Designing a nanobody against a Paenibacillus VOC domain protein

The nanobody covers a surface of a VOC domain-containing protein from Paenibacillus where strands bearing hydrophobic side chains lie beside loops rich in charged residues. All structures and binding outcomes here come from computation, with nothing measured in the lab.

Target sequence: MTGAKHGEIARRSGELKEPRLVIRVDDVEGMIERIMQSGGKIIKQRTEIAEIGMVYASFEDTEGNIVNIVGDM

Starting nanobody: QVQLVESGGGLVQAGGSLRLSCAASGRTFSLATMGWFRQAPGKERESVAAIYLSDGDTHYADSVKGRFTISRDNSKNTVYLQMNSLKPEDTAVYYCAAAVLEVVGEPELYAYWGQGTQVTVSS

Computed backbone of the complex, before any changes:
Amino acid sequence: MTGAKHGEIARRSGELKEPRLVIRVDDVEGMIERIMQSGGKIIKQRTEIAEIGMVYASFEDTEGNIVNIVGDM
Amino acid sequence: QVQLVESGGGLVQAGGSLRLSCAASGRTFSLATMGWFRQAPGKERESVAAIYLSDGDTHYADSVKGRFTISRDNSKNTVYLQMNSLKPEDTAVYYCAAAVLEVVGEPELYAYWGQGTQVTVSS
């Protein structure tokens, strides 16, 4: 999200953008199911990263934040 | 599956500038983040800058903010690190790295790494 606007102090000075959140979990598939049941929207389905032995998924929470979930294969 | 090759390192006096390049080749369609890390002797590898390939959002370590700029050339799968106002404490081996998820500052989540290029800043 880029964008400065006039009304709020932080946006006027080039407000720092936060990195997307990365959450470590023991069970990526289980967490995906819980997120979907809570109204989250899956953006990236469970994807294996063989080179580092991990899996991840990405979702958008109900407030529009993008969150990455990572776990061991 | 993805190869990263850095170039542009060298010796420079304090206050000078360098521009690092990193060319990605192979199956680059899966990449979501490209970034730069550095490691000085006796120190842990630290994140310097990262760019999300989806929207071009950039992120920087506090120690380089305002002096370094990460950018990319979409047509060539290349990212750059423009390093200005260099200080002796910027001396390190600089590594290009790439991840398949949008992540900043977690080297264990980057699947692909370059060989590193030495940057030495003399006083």

Residues are numbered sequentially along each chain, without an antibody numbering scheme. At the start, the binder's CDR2 loop faces the target's Lys17, Pro19 and Arg20, while CDR3 reaches across the strands. Each candidate is made from the running best and compared with it.

Is the E108Y variant a stronger binder?

Result: No, it is predicted to bind about as well. In CDR3, Glu108 forms a salt bridge with the target's Arg24. Tyrosine instead rests against the target's Arg24 and Met54, and the binder's Leu109 reaches the target's Val70. The added packing seems to offset the lost charge pair, and the starting design stays.

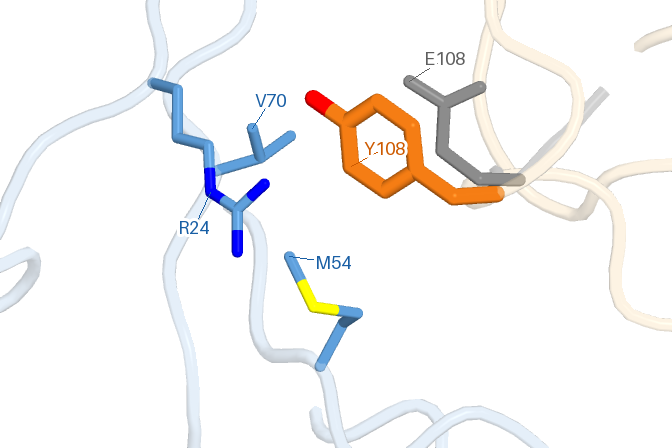
E108Y with the target's Arg24, Met54 and Val70, showing the old side chain in gray, the new one in orange and target residues in blue. These views use one predicted model apiece and draw its polar contacts as dashes; the discussion ignores those that don't recur across predictions.

Suppose someone swaps in G105N together with E108Y. Is that an upgrade for binding?

Result: Yes, a predicted upgrade, and both changes are carried forward. Tyr108 again meets the target's Arg24 and Met54, while neither glycine nor asparagine at CDR3 position 105 holds a lasting contact. The binder's Glu106 replaces Val103 against the target's Val22. Since E108Y alone makes little difference, the gain appears to need Asn105, perhaps because it reshapes the loop.

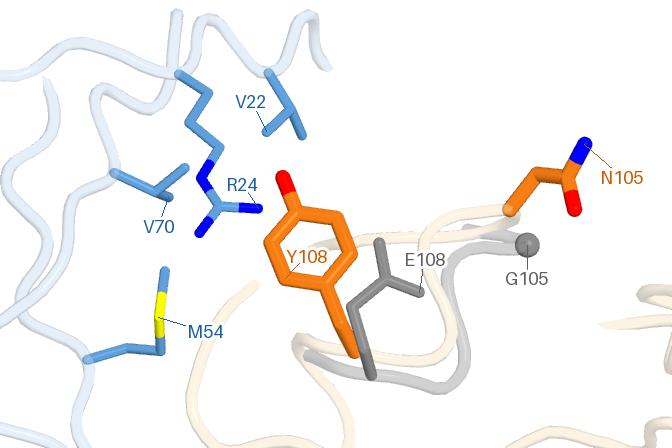
G105N and E108Y with the target's Val22, Arg24, Met54 and Val70.

Is H59F a neutral change as far as binding goes?

Result: No, it is predicted to be beneficial, and it joins the running best. His59 in CDR2 lies against the target's Lys17 and Pro19, and phenylalanine extends that contact to Glu18. A larger, nonpolar ring plausibly suits the proline and the carbon-rich parts of its charged neighbours.

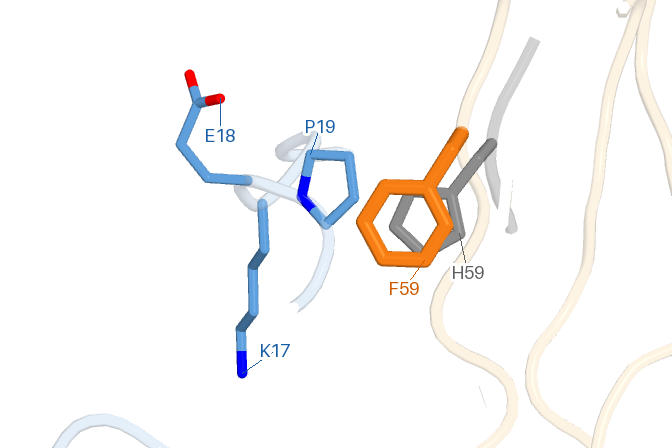
H59F with the target's Lys17, Glu18 and Pro19.

How does Y52F with D57G compare with the running best?

Result: It is predicted to underperform badly and is dropped. In CDR2, Phe52 still leans on the target's Arg20 but lacks tyrosine's hydrogen bond to that residue's backbone. Gly57 gives up aspartate's salt bridge with the target's Lys17 and hardly reaches it. Either loss could be responsible.

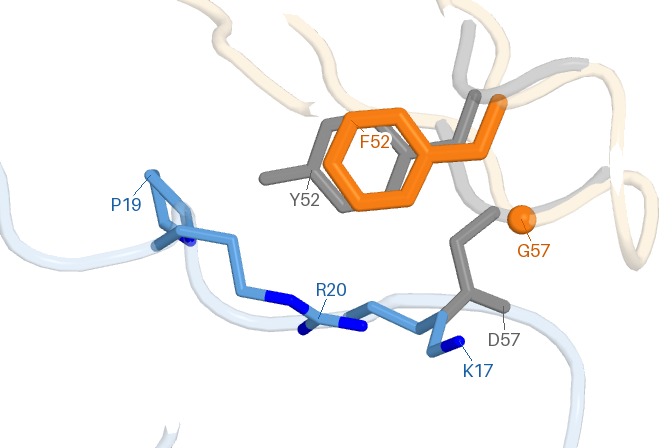
Y52F and D57G with the target's Lys17, Pro19 and Arg20.

Would T58N with V100N be a step backward for this binder?

Result: No, the prediction is more like standing still, and neither is kept. CDR2 position 58 has no persistent target contact before or after. In CDR3, Asn100 preserves valine's contact with the target's Ile49 and adds a backbone hydrogen bond to the target's Tyr56. A small polar residue seems tolerable here.

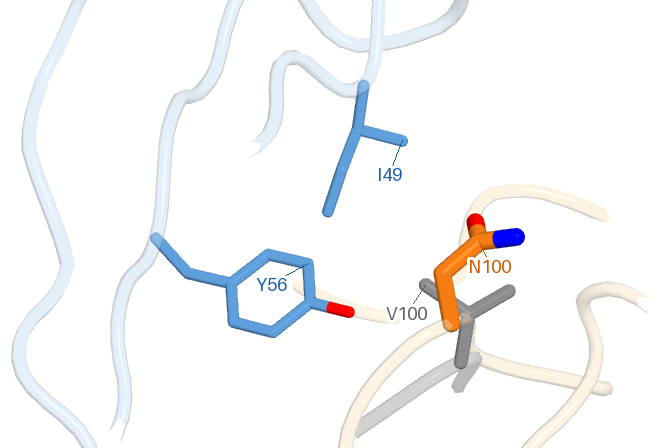
V100N with the target's Ile49 and Tyr56.

Does L109F make a stronger binder?

Result: No, it is predicted to be far weaker and is discarded. Leu109 in CDR3 nestles against the target's Met54 and Val70, whereas the phenylalanine candidate cannot be placed on the target with confidence. A rigid ring may not fit where the branched leucine does, though there are no reliable new contacts to confirm this.

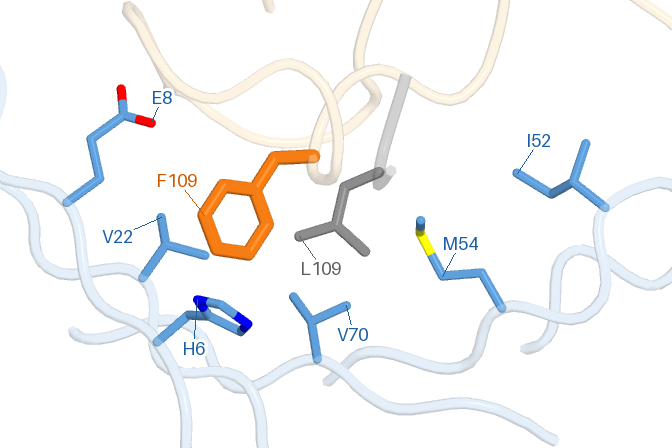
L109F with nearby target residues, including Val22, Ile52, Met54 and Val70.

Suppose F59N goes in. Is that an upgrade?

Result: No, it is a large predicted downgrade, so Phe59 stays. Asparagine loses the ring's hold on the target's Lys17, Glu18 and Pro19. The binder's Tyr52 also loses its hydrogen bond to the target's Arg20, and the binder's Val104 leaves Pro19. The ring therefore seems to help seat its neighbours too.

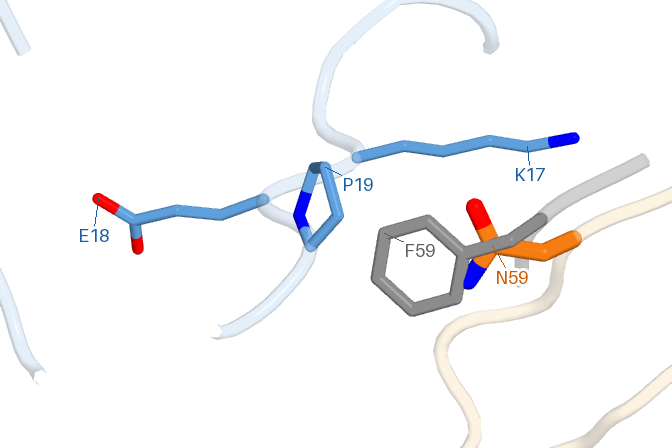
F59N with the target's Lys17, Glu18 and Pro19.

Is F59Y with Y108Q neutral for binding?

Result: No, the pair is predicted to be highly detrimental and is set aside. Tyr59 covers the same target residues as phenylalanine. Gln108 keeps the target's Arg24 but loses Met54, and the binder's Val103 displaces Glu106 at the target's Val22. Thinner packing at 108 could be the cause, but the added hydroxyl at 59 cannot be ruled out.

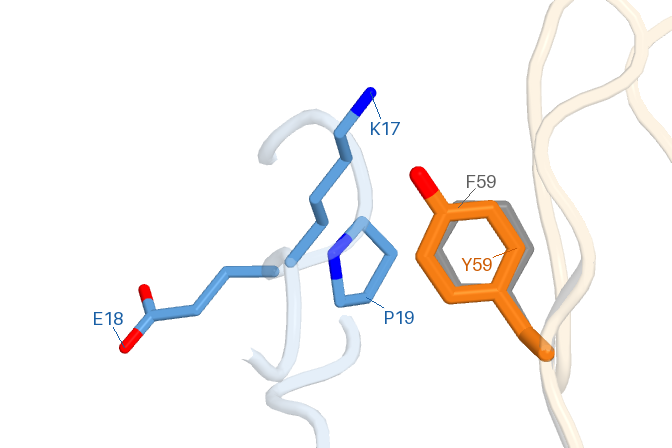
F59Y with the target's Lys17, Glu18 and Pro19, the old binder laid onto the new pose.

How does V104W measure up against the running best?

Result: It is predicted to outperform it and becomes the new running best. Valine and tryptophan at this CDR3 position both touch the target's Pro19, but the broad indole ring probably covers proline more fully. The binder's Leu109 shifts from the target's Met54 to Val22, and the binder's Glu102 stops packing on the target's Arg20 while keeping their salt bridge.

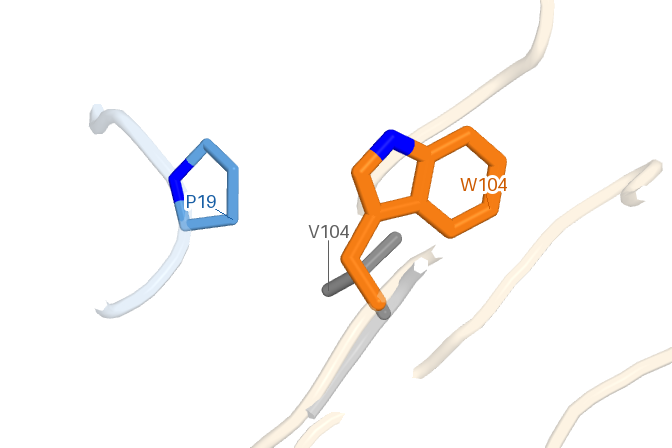
V104W with the target's Pro19.

Would F59H with L101I set this binder back?

Result: Yes, predicted binding worsens sharply, and neither is kept. Phe59 now rests on the target's Glu18 and Pro19. Histidine retains these and adds packing and a backbone hydrogen bond at the target's Lys17. In CDR3, Ile101 meets the target's Tyr56 and Asn68 just as leucine does. The contacts do not explain the drop, though undoing the earlier H59F gain may contribute.

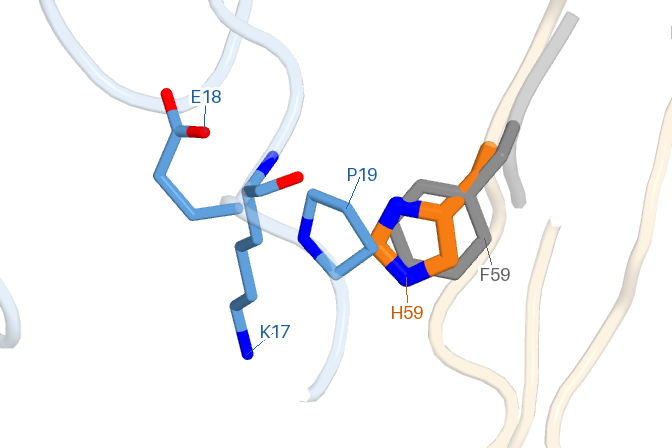
F59H with the target's Lys17, Glu18 and Pro19.

Is the variant with L101E and Y112L a stronger binder?

Result: No, it is predicted to be much weaker and is abandoned. No dependable bound arrangement emerges. Glu101 puts a charge where leucine lies against the target's Tyr56 and Asn68, and Leu112, also in CDR3, cannot make tyrosine's hydrogen bond to the target's Glu51. Either change could unsettle the interface.

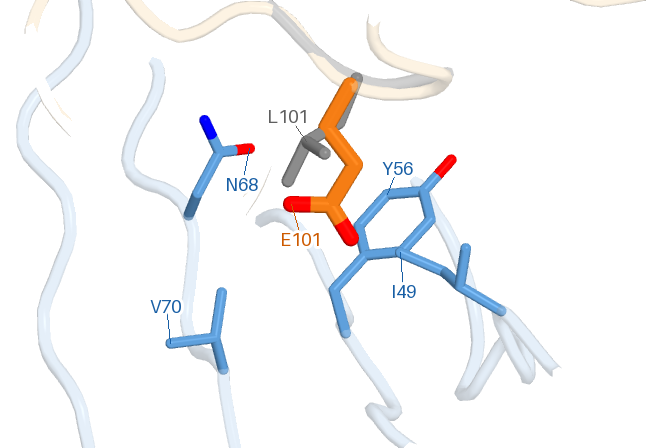
L101E with the target's Ile49, Tyr56, Asn68 and Val70, the variant laid onto the earlier design's pose.

Suppose arginine is swapped in with F59R. Is binding upgraded?

Result: No, the prediction is a steep downgrade, and Phe59 remains. Arginine hydrogen bonds to the backbone of the target's Glu18, but brings positive charge close to the target's Lys17 and Arg20. The binder's Trp104 leaves the target's Pro19, and the binder's Tyr52 loses its hydrogen bond. Repulsion and lost packing apparently outweigh new salt bridges from the binder's Asp55 and Asp57 to Arg20.

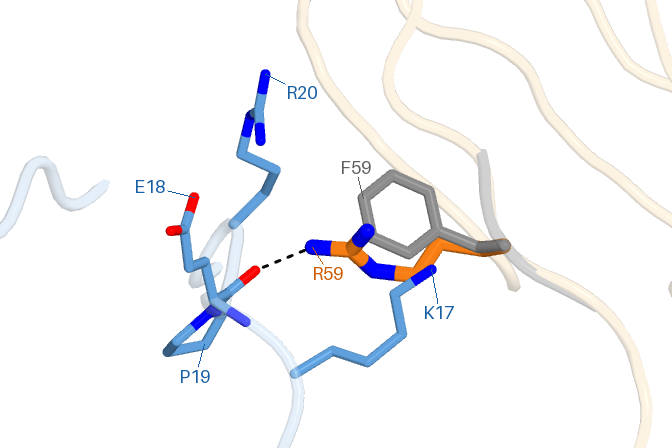
F59R with the target's Lys17, Glu18, Pro19 and Arg20, the old binder laid onto the new pose.

Does F59M with E102F leave binding unchanged?

Result: No, the pair is predicted to be very detrimental and is not carried on. Met59 keeps the target's Pro19 but loses Glu18. In CDR3, Phe102 retains the backbone hydrogen bond to the target's Asn68 but trades a salt bridge with the target's Arg20 for packing. The binder's Asp57 also loses its salt bridge to the target's Lys17. The two changes' effects cannot be separated.

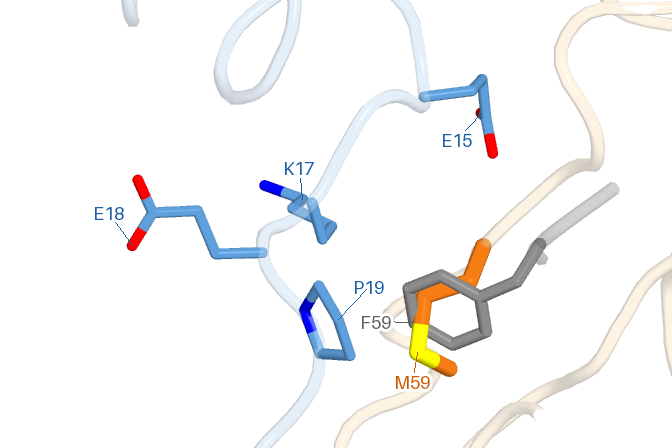
F59M with the target's Glu15, Lys17, Glu18 and Pro19.

How does V100W fare against the running best?

Result: It is predicted to underperform, so Val100 stays. Tryptophan touches the target's Ile49 as valine does, and the binder's Leu109 regains the target's Met54. No lost contact accounts for the decline, though the bulk may be awkward where the smaller valine and asparagine fit.

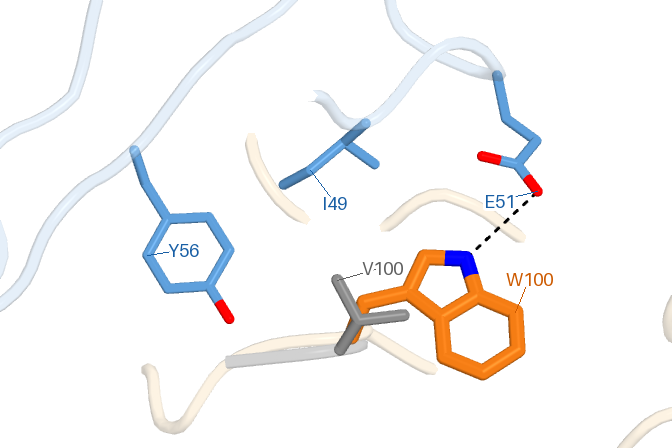
V100W with the target's Ile49, Glu51 and Tyr56.

Would Y52L with D55V be a step backward?

Result: Yes, predicted binding falls a long way, and both are dropped. Leu52 only grazes the target's Arg20 and loses the backbone hydrogen bond, while the binder's Phe59 slips off the target's Glu18. Asp55 in CDR2 has little contact with Arg20 to lose, and valine makes no lasting one. Position 52 is the likelier cause, though the pair does not isolate it.

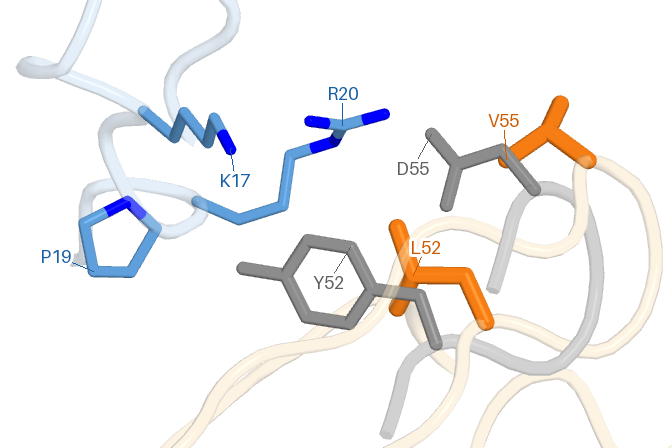
Y52L and D55V with the target's Lys17, Pro19 and Arg20.

Is the Y52E variant a stronger binder?

Result: No, it is predicted to be weaker, so Tyr52 stays. Glutamate might seem a natural partner for the target's Arg20, yet it forms no stable contact, and the binder's Asp57 loses its salt bridge to the target's Lys17. Opposite charge appears a poor substitute for tyrosine's ring and well-placed hydroxyl.

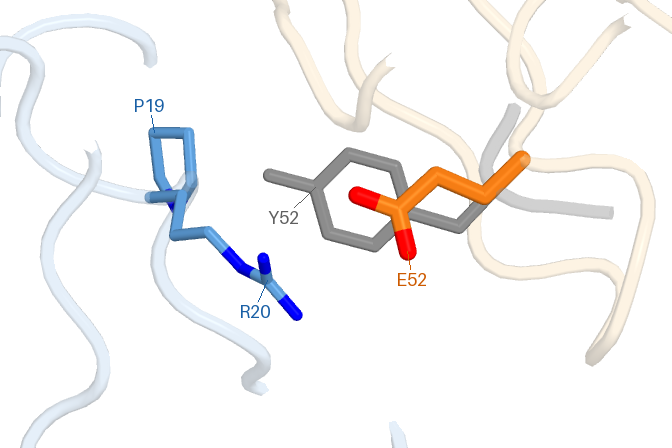
Y52E with the target's Pro19 and Arg20.

Suppose D57G is swapped in alone. Is that an upgrade?

Result: No, it is predicted to be more of a wash and is not kept. Glycine gives up packing and a salt bridge with the target's Lys17, but the binder's Tyr52 and Asp55 take over those respective roles. This suggests that Y52F, alone or in combination, drives the earlier drop with D57G, although that candidate lacks Trp104.

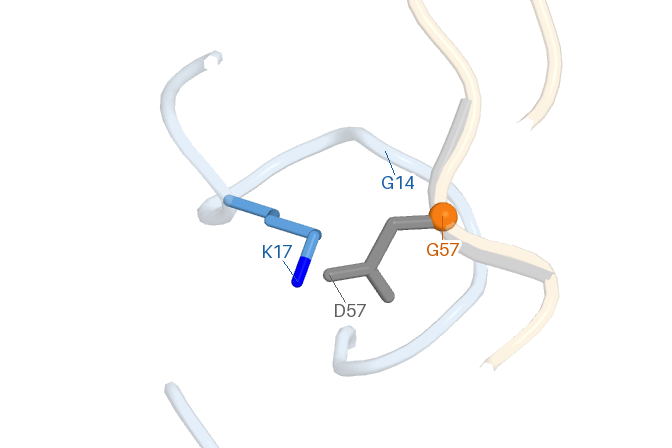
D57G with the target's Gly14 and Lys17.

The best design overall carries H59F, V104W, G105N and E108Y. It is predicted to bind far better than the start, with a confidently modelled interface.

Final nanobody: QVQLVESGGGLVQAGGSLRLSCAASGRTFSLATMGWFRQAPGKERESVAAIYLSDGDTFYADSVKGRFTISRDNSKNTVYLQMNSLKPEDTAVYYCAAAVLEVWNEPYLYAYWGQGTQVTVSS

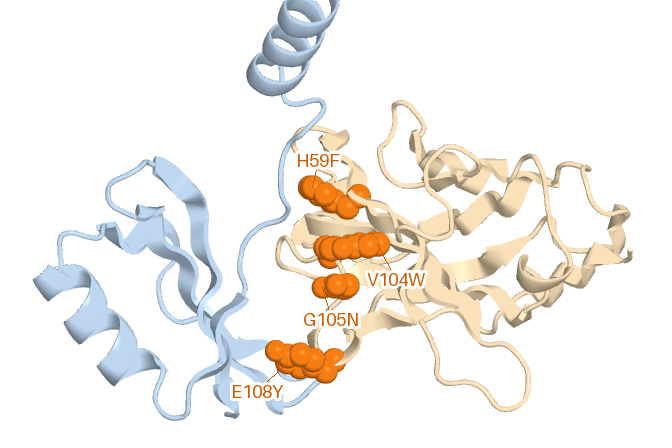
The whole final complex, with the target in pale blue, the binder in pale orange and side chains that differ from the start as orange spheres.

On the target's loop around Pro19, the predictions favor aromatic binder residues: phenylalanine at 59, tryptophan at 104, and tyrosine at 52, whose hydroxyl can bond to the backbone of the target's Arg20. The binder's Glu102 also pairs with Arg20 and its Tyr112 bonds to the target's Glu51, though neither is tested alone. The salt bridge from the binder's Asp57 looks replaceable.

Across the strands, the predictions favor leucine at binder position 109 against the target's Val22 and Val70, a compact residue at 100, and Tyr108 over the target's Arg24 and Met54 when combined with the binder's Asn105. Leu101, against the target's Tyr56 and Asn68, is changed only in pairs, and those fare poorly. The predictions argue against extra bulk at binder positions 100 and 109, a small polar or positively charged residue at 59, and giving up the tyrosine at 52.